Biochemist: The target is a BPM/SPOP BACK domain-containing protein from Poaceae: MDQHEESAMAQHRLVAADRYALERLKLICEEELCNCIDTSSVATILALAEQHHCHELKAACLVFLSSPNNLDAAIESEGFEFLTKSCPGVIKDLLKSQVAPSILGKRKSGA

The starting nanobody, numbered sequentially, is: QWQLVESGGGLVQAGGSLRLSCTASGFTDLIYFEAWYRQTAGNEREWVAFISLRGLINYAKSVKGRFTISRDNAKNTVYLQMNSLKPEDTAVYYCATVTFDDDGGLDDHWGQGTPVTVSS

Structural biologist: Every structure and binding outcome here is a computed prediction, not a measurement.

Biochemist: What does Tyr32Ile, in the binder's CDR1, do?

Structural biologist: It underperforms in silico, so the start remains the reference, our best design so far. Neither can be placed reliably on the target, so contacts offer no explanation.

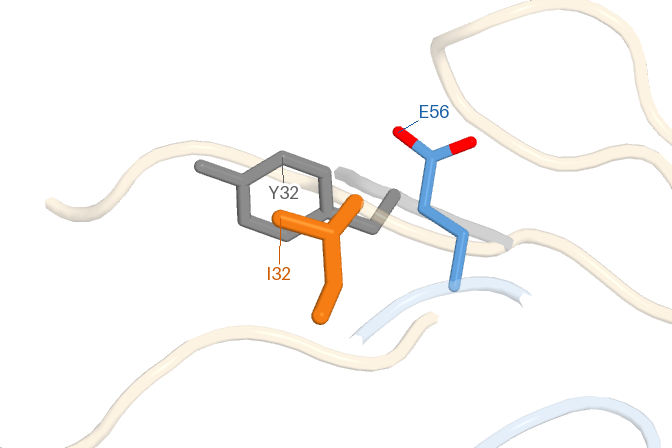
Tyr32Ile and target Glu56, with the old side chain gray, the new one orange and the target blue. The close-ups each come from a single predicted structure, whose polar contacts are dashed; only those that persist from model to model count as bonds in the text.

Biochemist: And Phe100Ile together with Asp108Phe, in CDR3?

Structural biologist: Predicted affinity is far higher, and this variant becomes the reference. A defined binding mode appears, with binder Phe108 against target Leu62, Val63, Ser66 and Ser97, while binder Ile100 makes no lasting contact. A ring plausibly suits that partly hydrophobic patch better than a carboxylate, but the swaps come together, so they share the credit.

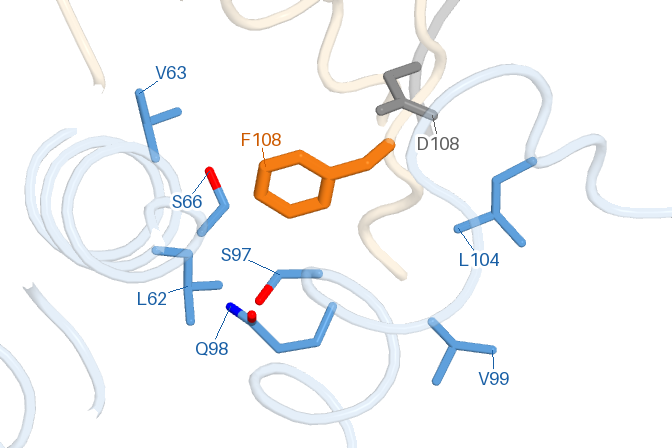
Asp108Phe with target Leu62, Val63, Ser66 and Ser97.

Biochemist: How does Tyr32Thr fare?

Structural biologist: About level in silico, so the reference stands. Tyrosine rests against target His55 and Glu56, whereas threonine only grazes Glu56. New contacts elsewhere, including binder Tyr37 against target Val63, may compensate.

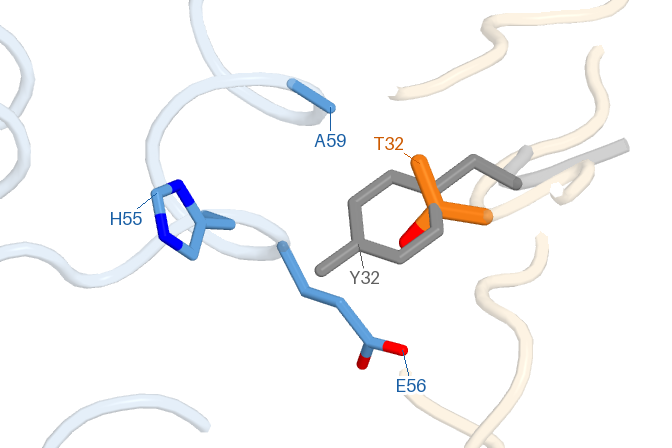
Tyr32Thr with target His55, Glu56 and Ala59.

Biochemist: What about Ile57Val, in CDR2?

Structural biologist: That is expected to hurt, so isoleucine stays. Both side chains merely brush target Asn35, suggesting an indirect cost: binder Arg45 loses contact with target Pro68, and binder Phe108 with target Leu62.

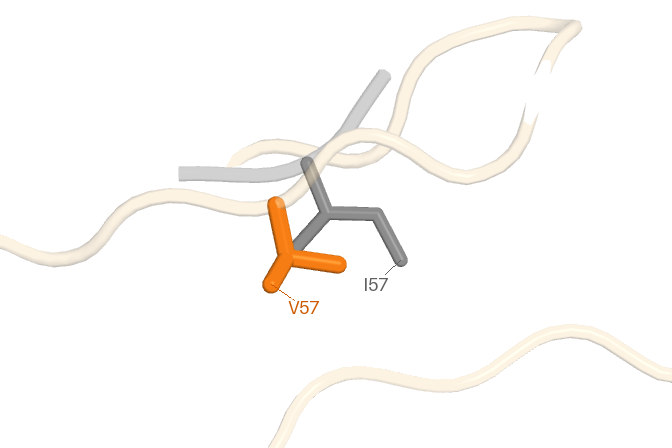
Ile57Val, with no target residue close enough to draw.

Biochemist: Next door, Asn58Asp?

Structural biologist: Predicted affinity is far lower, and the swap is dropped. Binder Asn58 hydrogen-bonds to the backbone of target Cys34; with aspartate, the binder has no reliable placement. Aspartate cannot donate a hydrogen bond as the amide can, and its charge may be unwelcome there.

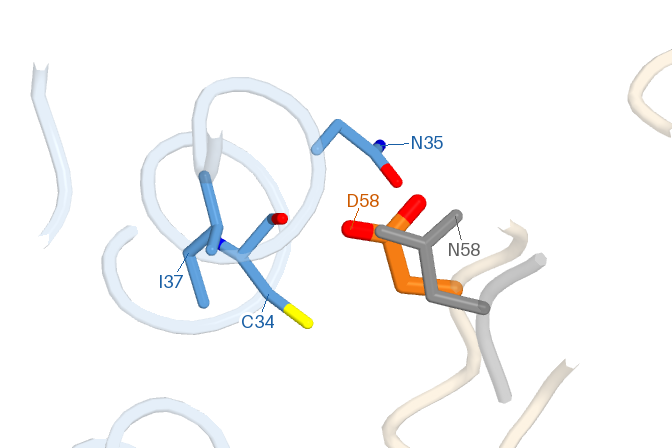
Asn58Asp with target Cys34, Asn35 and Ile37.

Biochemist: What happens with Gly105Ser, in CDR3?

Structural biologist: Predicted affinity hardly moves, and the reference is unchanged. Glycine has no persistent partner, and serine just skims target Lys96. Binder Ser52 gains contact with target Glu56, while binder Arg54 loses its salt bridge to target Glu30.

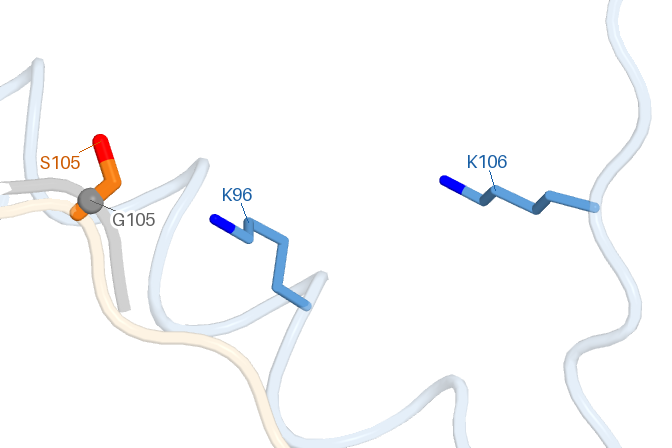
Gly105Ser with target Lys96 and Lys106.

Biochemist: And Phe108Met?

Structural biologist: It underperforms in silico, so phenylalanine stays. Methionine holds none of the ring's contacts with target Leu62, Val63, Ser66 and Ser97. The binder moves, and its Arg45 lets go of target Ser67 and Pro68. This patch seems to need more than hydrophobicity, perhaps a broad, rigid ring.

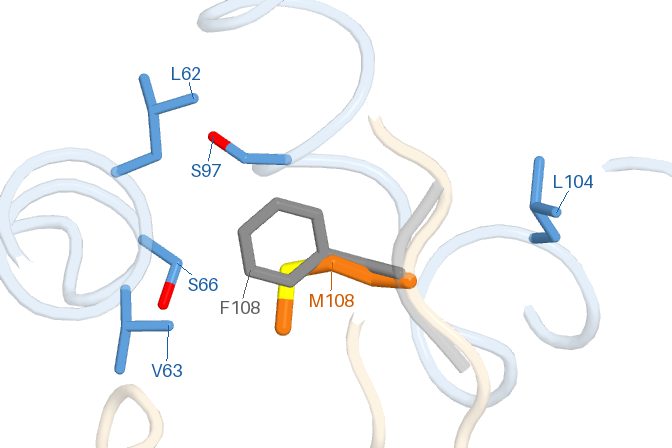
Phe108Met with target Leu62, Val63, Ser66 and Ser97.

Biochemist: How about Asp29Thr, in CDR1?

Structural biologist: It is expected to be neutral and is not kept. Neither residue steadily engages the target. The binder resettles, trading hydrogen bonds to the backbone of target Val63, Ser66 and Ser67 for other contacts, including a salt bridge from its Asp103 to target Lys96.

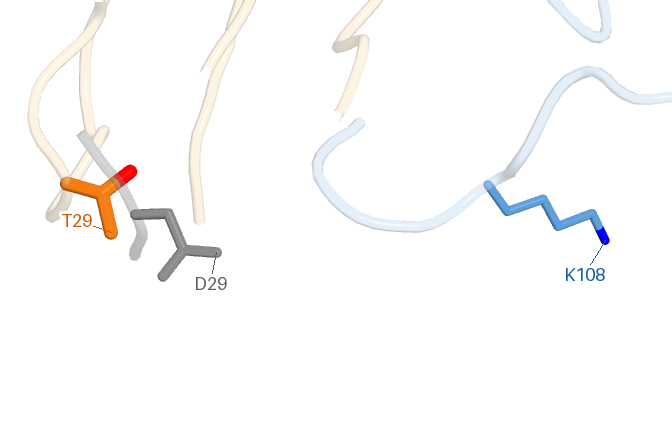
Asp29Thr with target Lys108.

Biochemist: What does Asn58Thr do?

Structural biologist: It roughly ties in silico, and asparagine stays. The hydrogen bond to target Cys34 gives way to packing against that residue, and the binder shifts. Set beside aspartate, this suggests that staying uncharged matters more than that particular bond.

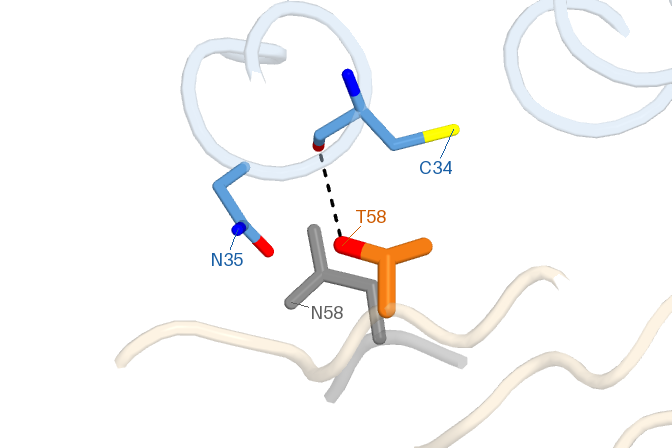
Asn58Thr with target Cys34 and Asn35.

Biochemist: And Ile57Ser?

Structural biologist: Predicted affinity is lower, so the reference holds. Contact with target Asn35 stays marginal, but the binder moves and loses contacts with target His55, Pro68 and Glu30. Since valine also falls short, isoleucine's bulk may support the shape of CDR2.

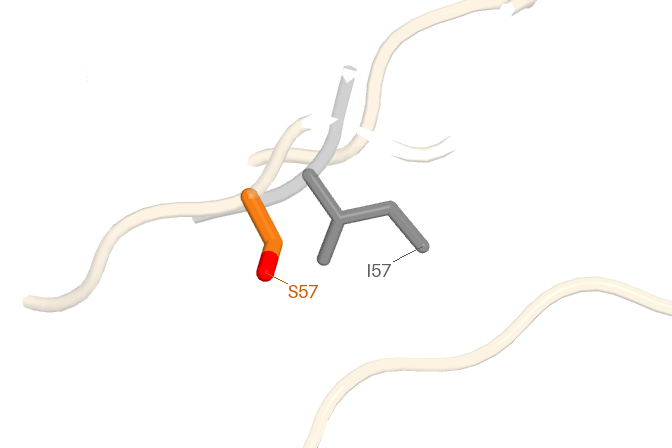
Ile57Ser, with no target residue near enough to show.

Biochemist: What about Gly105Glu?

Structural biologist: This variant outperforms in silico and becomes the reference. Where glycine had no steady contact, glutamate sits near target Asp93, a like charge, which doesn't explain the gain. The cause may lie elsewhere: binder Tyr37, Ser52 and Ile100 now meet target Val63, Glu56 and His55, respectively, although other contacts disappear.

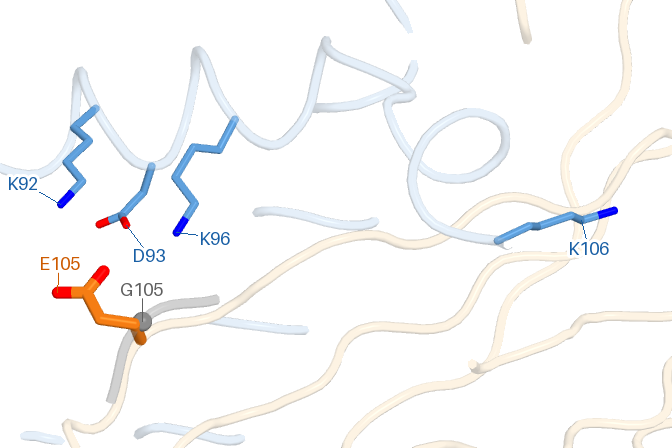
Gly105Glu with target Lys92, Asp93 and Lys96.

Biochemist: How does Arg54Ile, in CDR2, compare?

Structural biologist: It is expected to hurt badly and is discarded. Arginine lies along target Leu27 and Glu56, hydrogen-bonding to the former's backbone and forming a salt bridge with the latter. Isoleucine keeps only the packing against Glu56, probably leaving that carboxylate short of a polar partner.

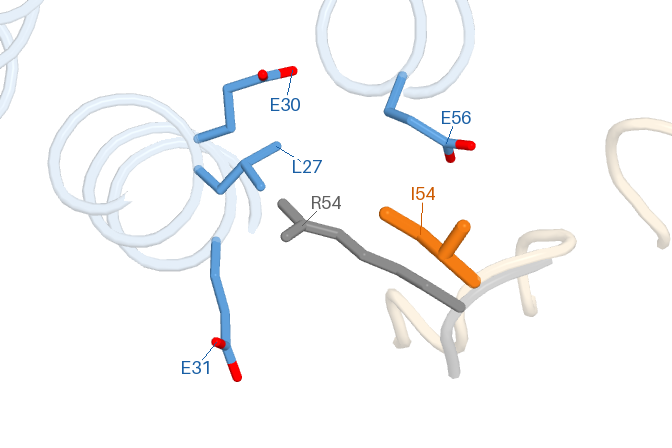
Arg54Ile with target Leu27, Glu30, Glu31 and Glu56.

Biochemist: And Leu56Gly, in the same loop?

Structural biologist: Predicted affinity is much lower, so leucine stays. It nestles against target Glu31, Cys34 and Glu56, whereas glycine scarcely reaches Glu31, Cys34 and Asn35. Removing the side chain probably leaves a gap and loosens the loop.

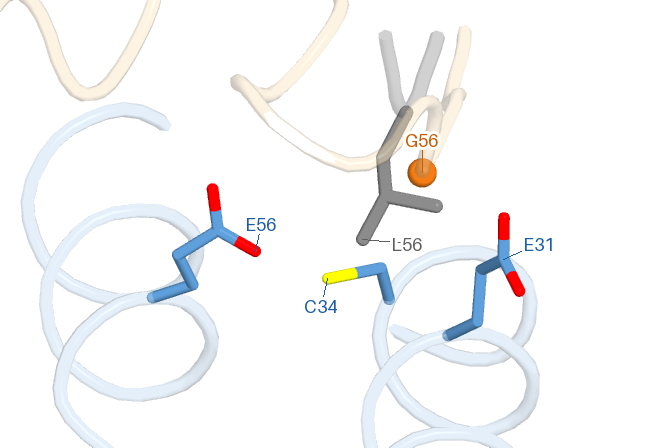
Leu56Gly with target Glu31, Cys34 and Glu56.

Biochemist: Then Leu56Tyr?

Structural biologist: It underperforms in silico, less severely than glycine, and is dropped. Tyrosine contacts target Glu30, Glu31 and Cys34 but gives up Glu56. It hydrogen-bonds to the backbone of target Leu27, while binder Arg54 loses its own bond there. Leucine's size seems the better fit.

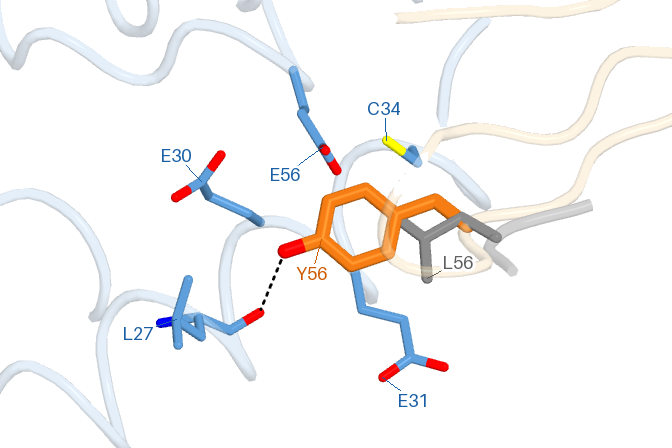
Leu56Tyr with target Leu27, Glu30, Glu31, Cys34 and Glu56.

Biochemist: What does Phe33Ala, in CDR1, do?

Structural biologist: It is expected to help, and joins the reference. The ring covers target Glu56, Ala59, Ala60 and Val63, while alanine only grazes Ala59. However, binder Ala35 now reaches target Val63, and binder Phe50 reaches target Ala59. Removing bulk may let these neighbors settle onto the helix.

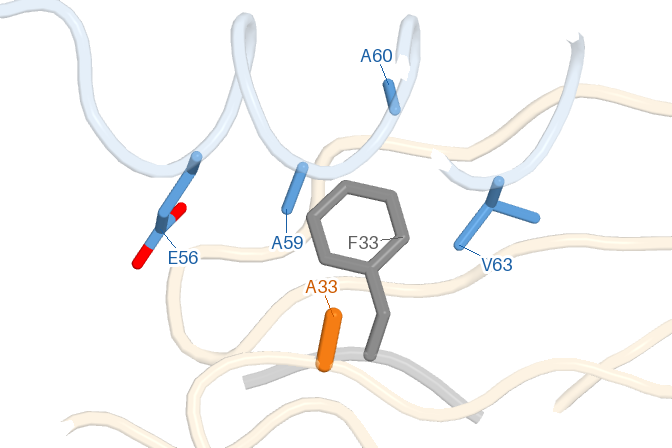
Phe33Ala with target Glu56, Ala59, Ala60 and Val63.

Biochemist: And Tyr32Ile on this reference?

Structural biologist: Predicted affinity is higher, and the swap is carried forward. Tyrosine contacts target His55; isoleucine contacts both His55 and Glu56. Binder Val98 and Leu106 also gain target Ala59, and binder Ile100 regains target His55. The same swap underperforms in the starting design, so its value apparently depends on the surrounding residues.

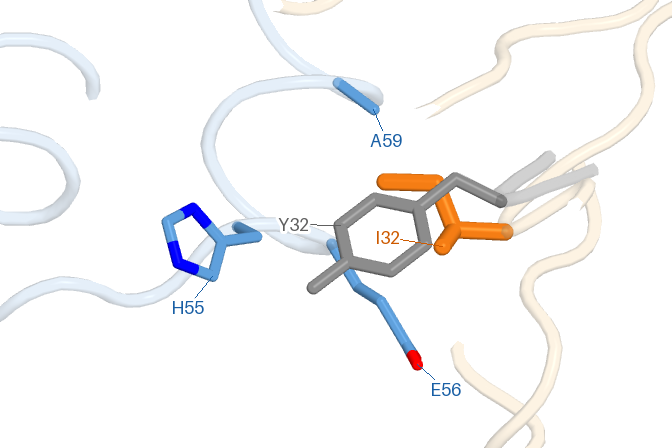
Tyr32Ile with target His55, Glu56 and Ala59.

Biochemist: What about Ala35Lys in CDR1 with Leu106Phe in CDR3?

Structural biologist: The pair underperforms in silico, and neither is kept. Lysine still meets target Val63. Phenylalanine retains leucine's contacts with target Lys58, Ala59 and Lys96, adding His55 and Leu62. Yet binder Ile32 loses target Glu56, and binder Arg45 loses its hydrogen bond to target Ser66. Crowding is possible, but neither swap can be blamed alone.

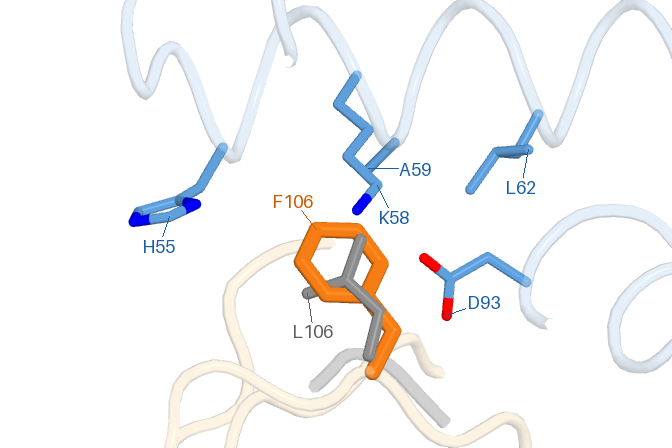
Leu106Phe with target His55, Lys58, Ala59 and Leu62.

Biochemist: How does Asp107Tyr, in CDR3, fare?

Structural biologist: Predicted affinity is about the same, so aspartate stays. Tyrosine leans on target Lys96, which aspartate hardly reaches, but the added contact brings no evident benefit.

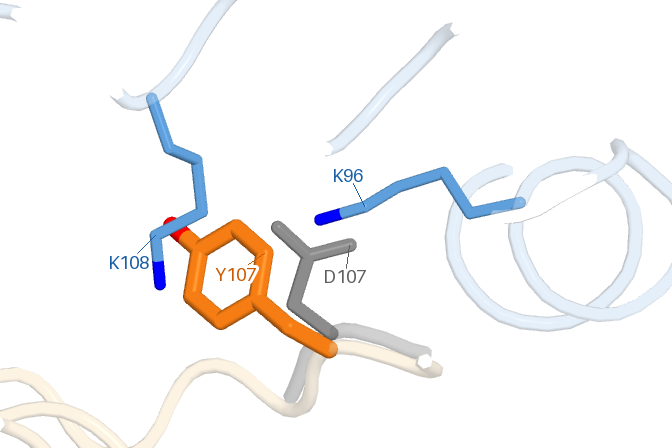
Asp107Tyr with target Lys96 and Lys108.

Biochemist: And Arg54Ser?

Structural biologist: It comes out about even in silico, and the reference keeps arginine. Serine gives up contact with target Leu27 and salt bridges to Glu30 and Glu56, but keeps the backbone hydrogen bond to Glu56 and adds one from its hydroxyl. Given isoleucine's result on an earlier reference, polarity may matter more here than charge.

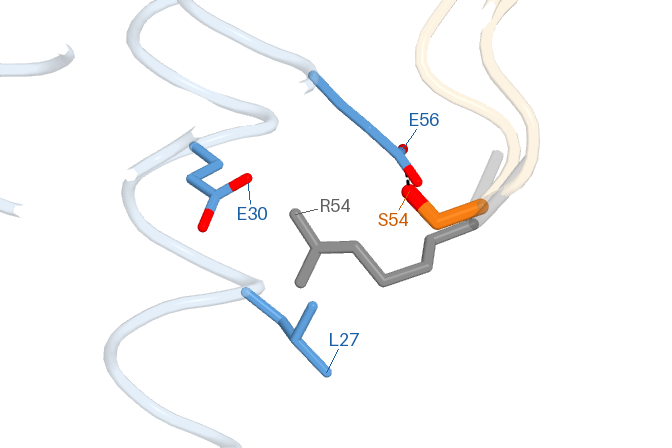
Arg54Ser with target Leu27, Glu30 and Glu56.

Biochemist: Which design is best overall?

Structural biologist: The one carrying Tyr32Ile, Phe33Ala, Phe100Ile, Gly105Glu and Asp108Phe, which far outperforms the start in silico: QWQLVESGGGLVQAGGSLRLSCTASGFTDLIIAEAWYRQTAGNEREWVAFISLRGLINYAKSVKGRFTISRDNAKNTVYLQMNSLKPEDTAVYYCATVTIDDDGELDFHWGQGTPVTVSS

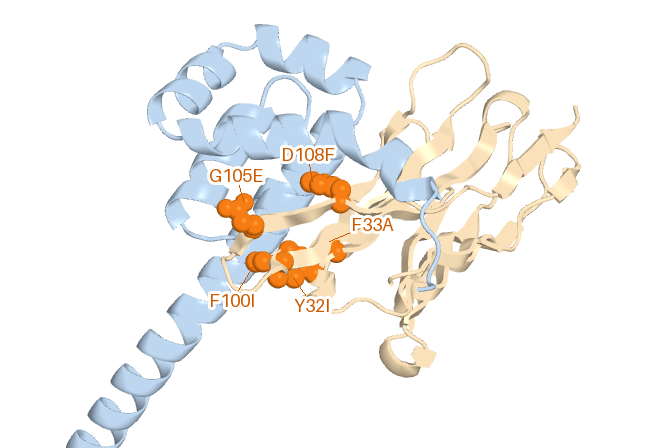
The final complex, with the target pale blue, the binder pale orange and side chains that differ from the start as orange spheres.

Biochemist: So what does this target want from a binder?

Structural biologist: The predictions favor hydrophobic side chains along the target helix from His55 to Phe64: an aromatic ring at binder position 108 against target Leu62, supported by binder Ile32, Phe50, Val98, Ile100 and Leu106, with small alanines at 33 and 35. The binder's framework Tyr37, Arg45 and Trp47 add hydrogen bonds around target Val63, Ser66 and Ser67.

In CDR2, they favor a hydrogen-bond donor at 54 for target Glu56, a medium hydrophobic residue at 56, isoleucine at 57 and a neutral polar residue at 58 beside target Cys34. Glutamate is preferred at binder position 105, for unclear reasons. They disfavor methionine at 108, isoleucine at 54, glycine or tyrosine at 56, smaller residues at 57, aspartate at 58, and lysine at 35 combined with phenylalanine at 106.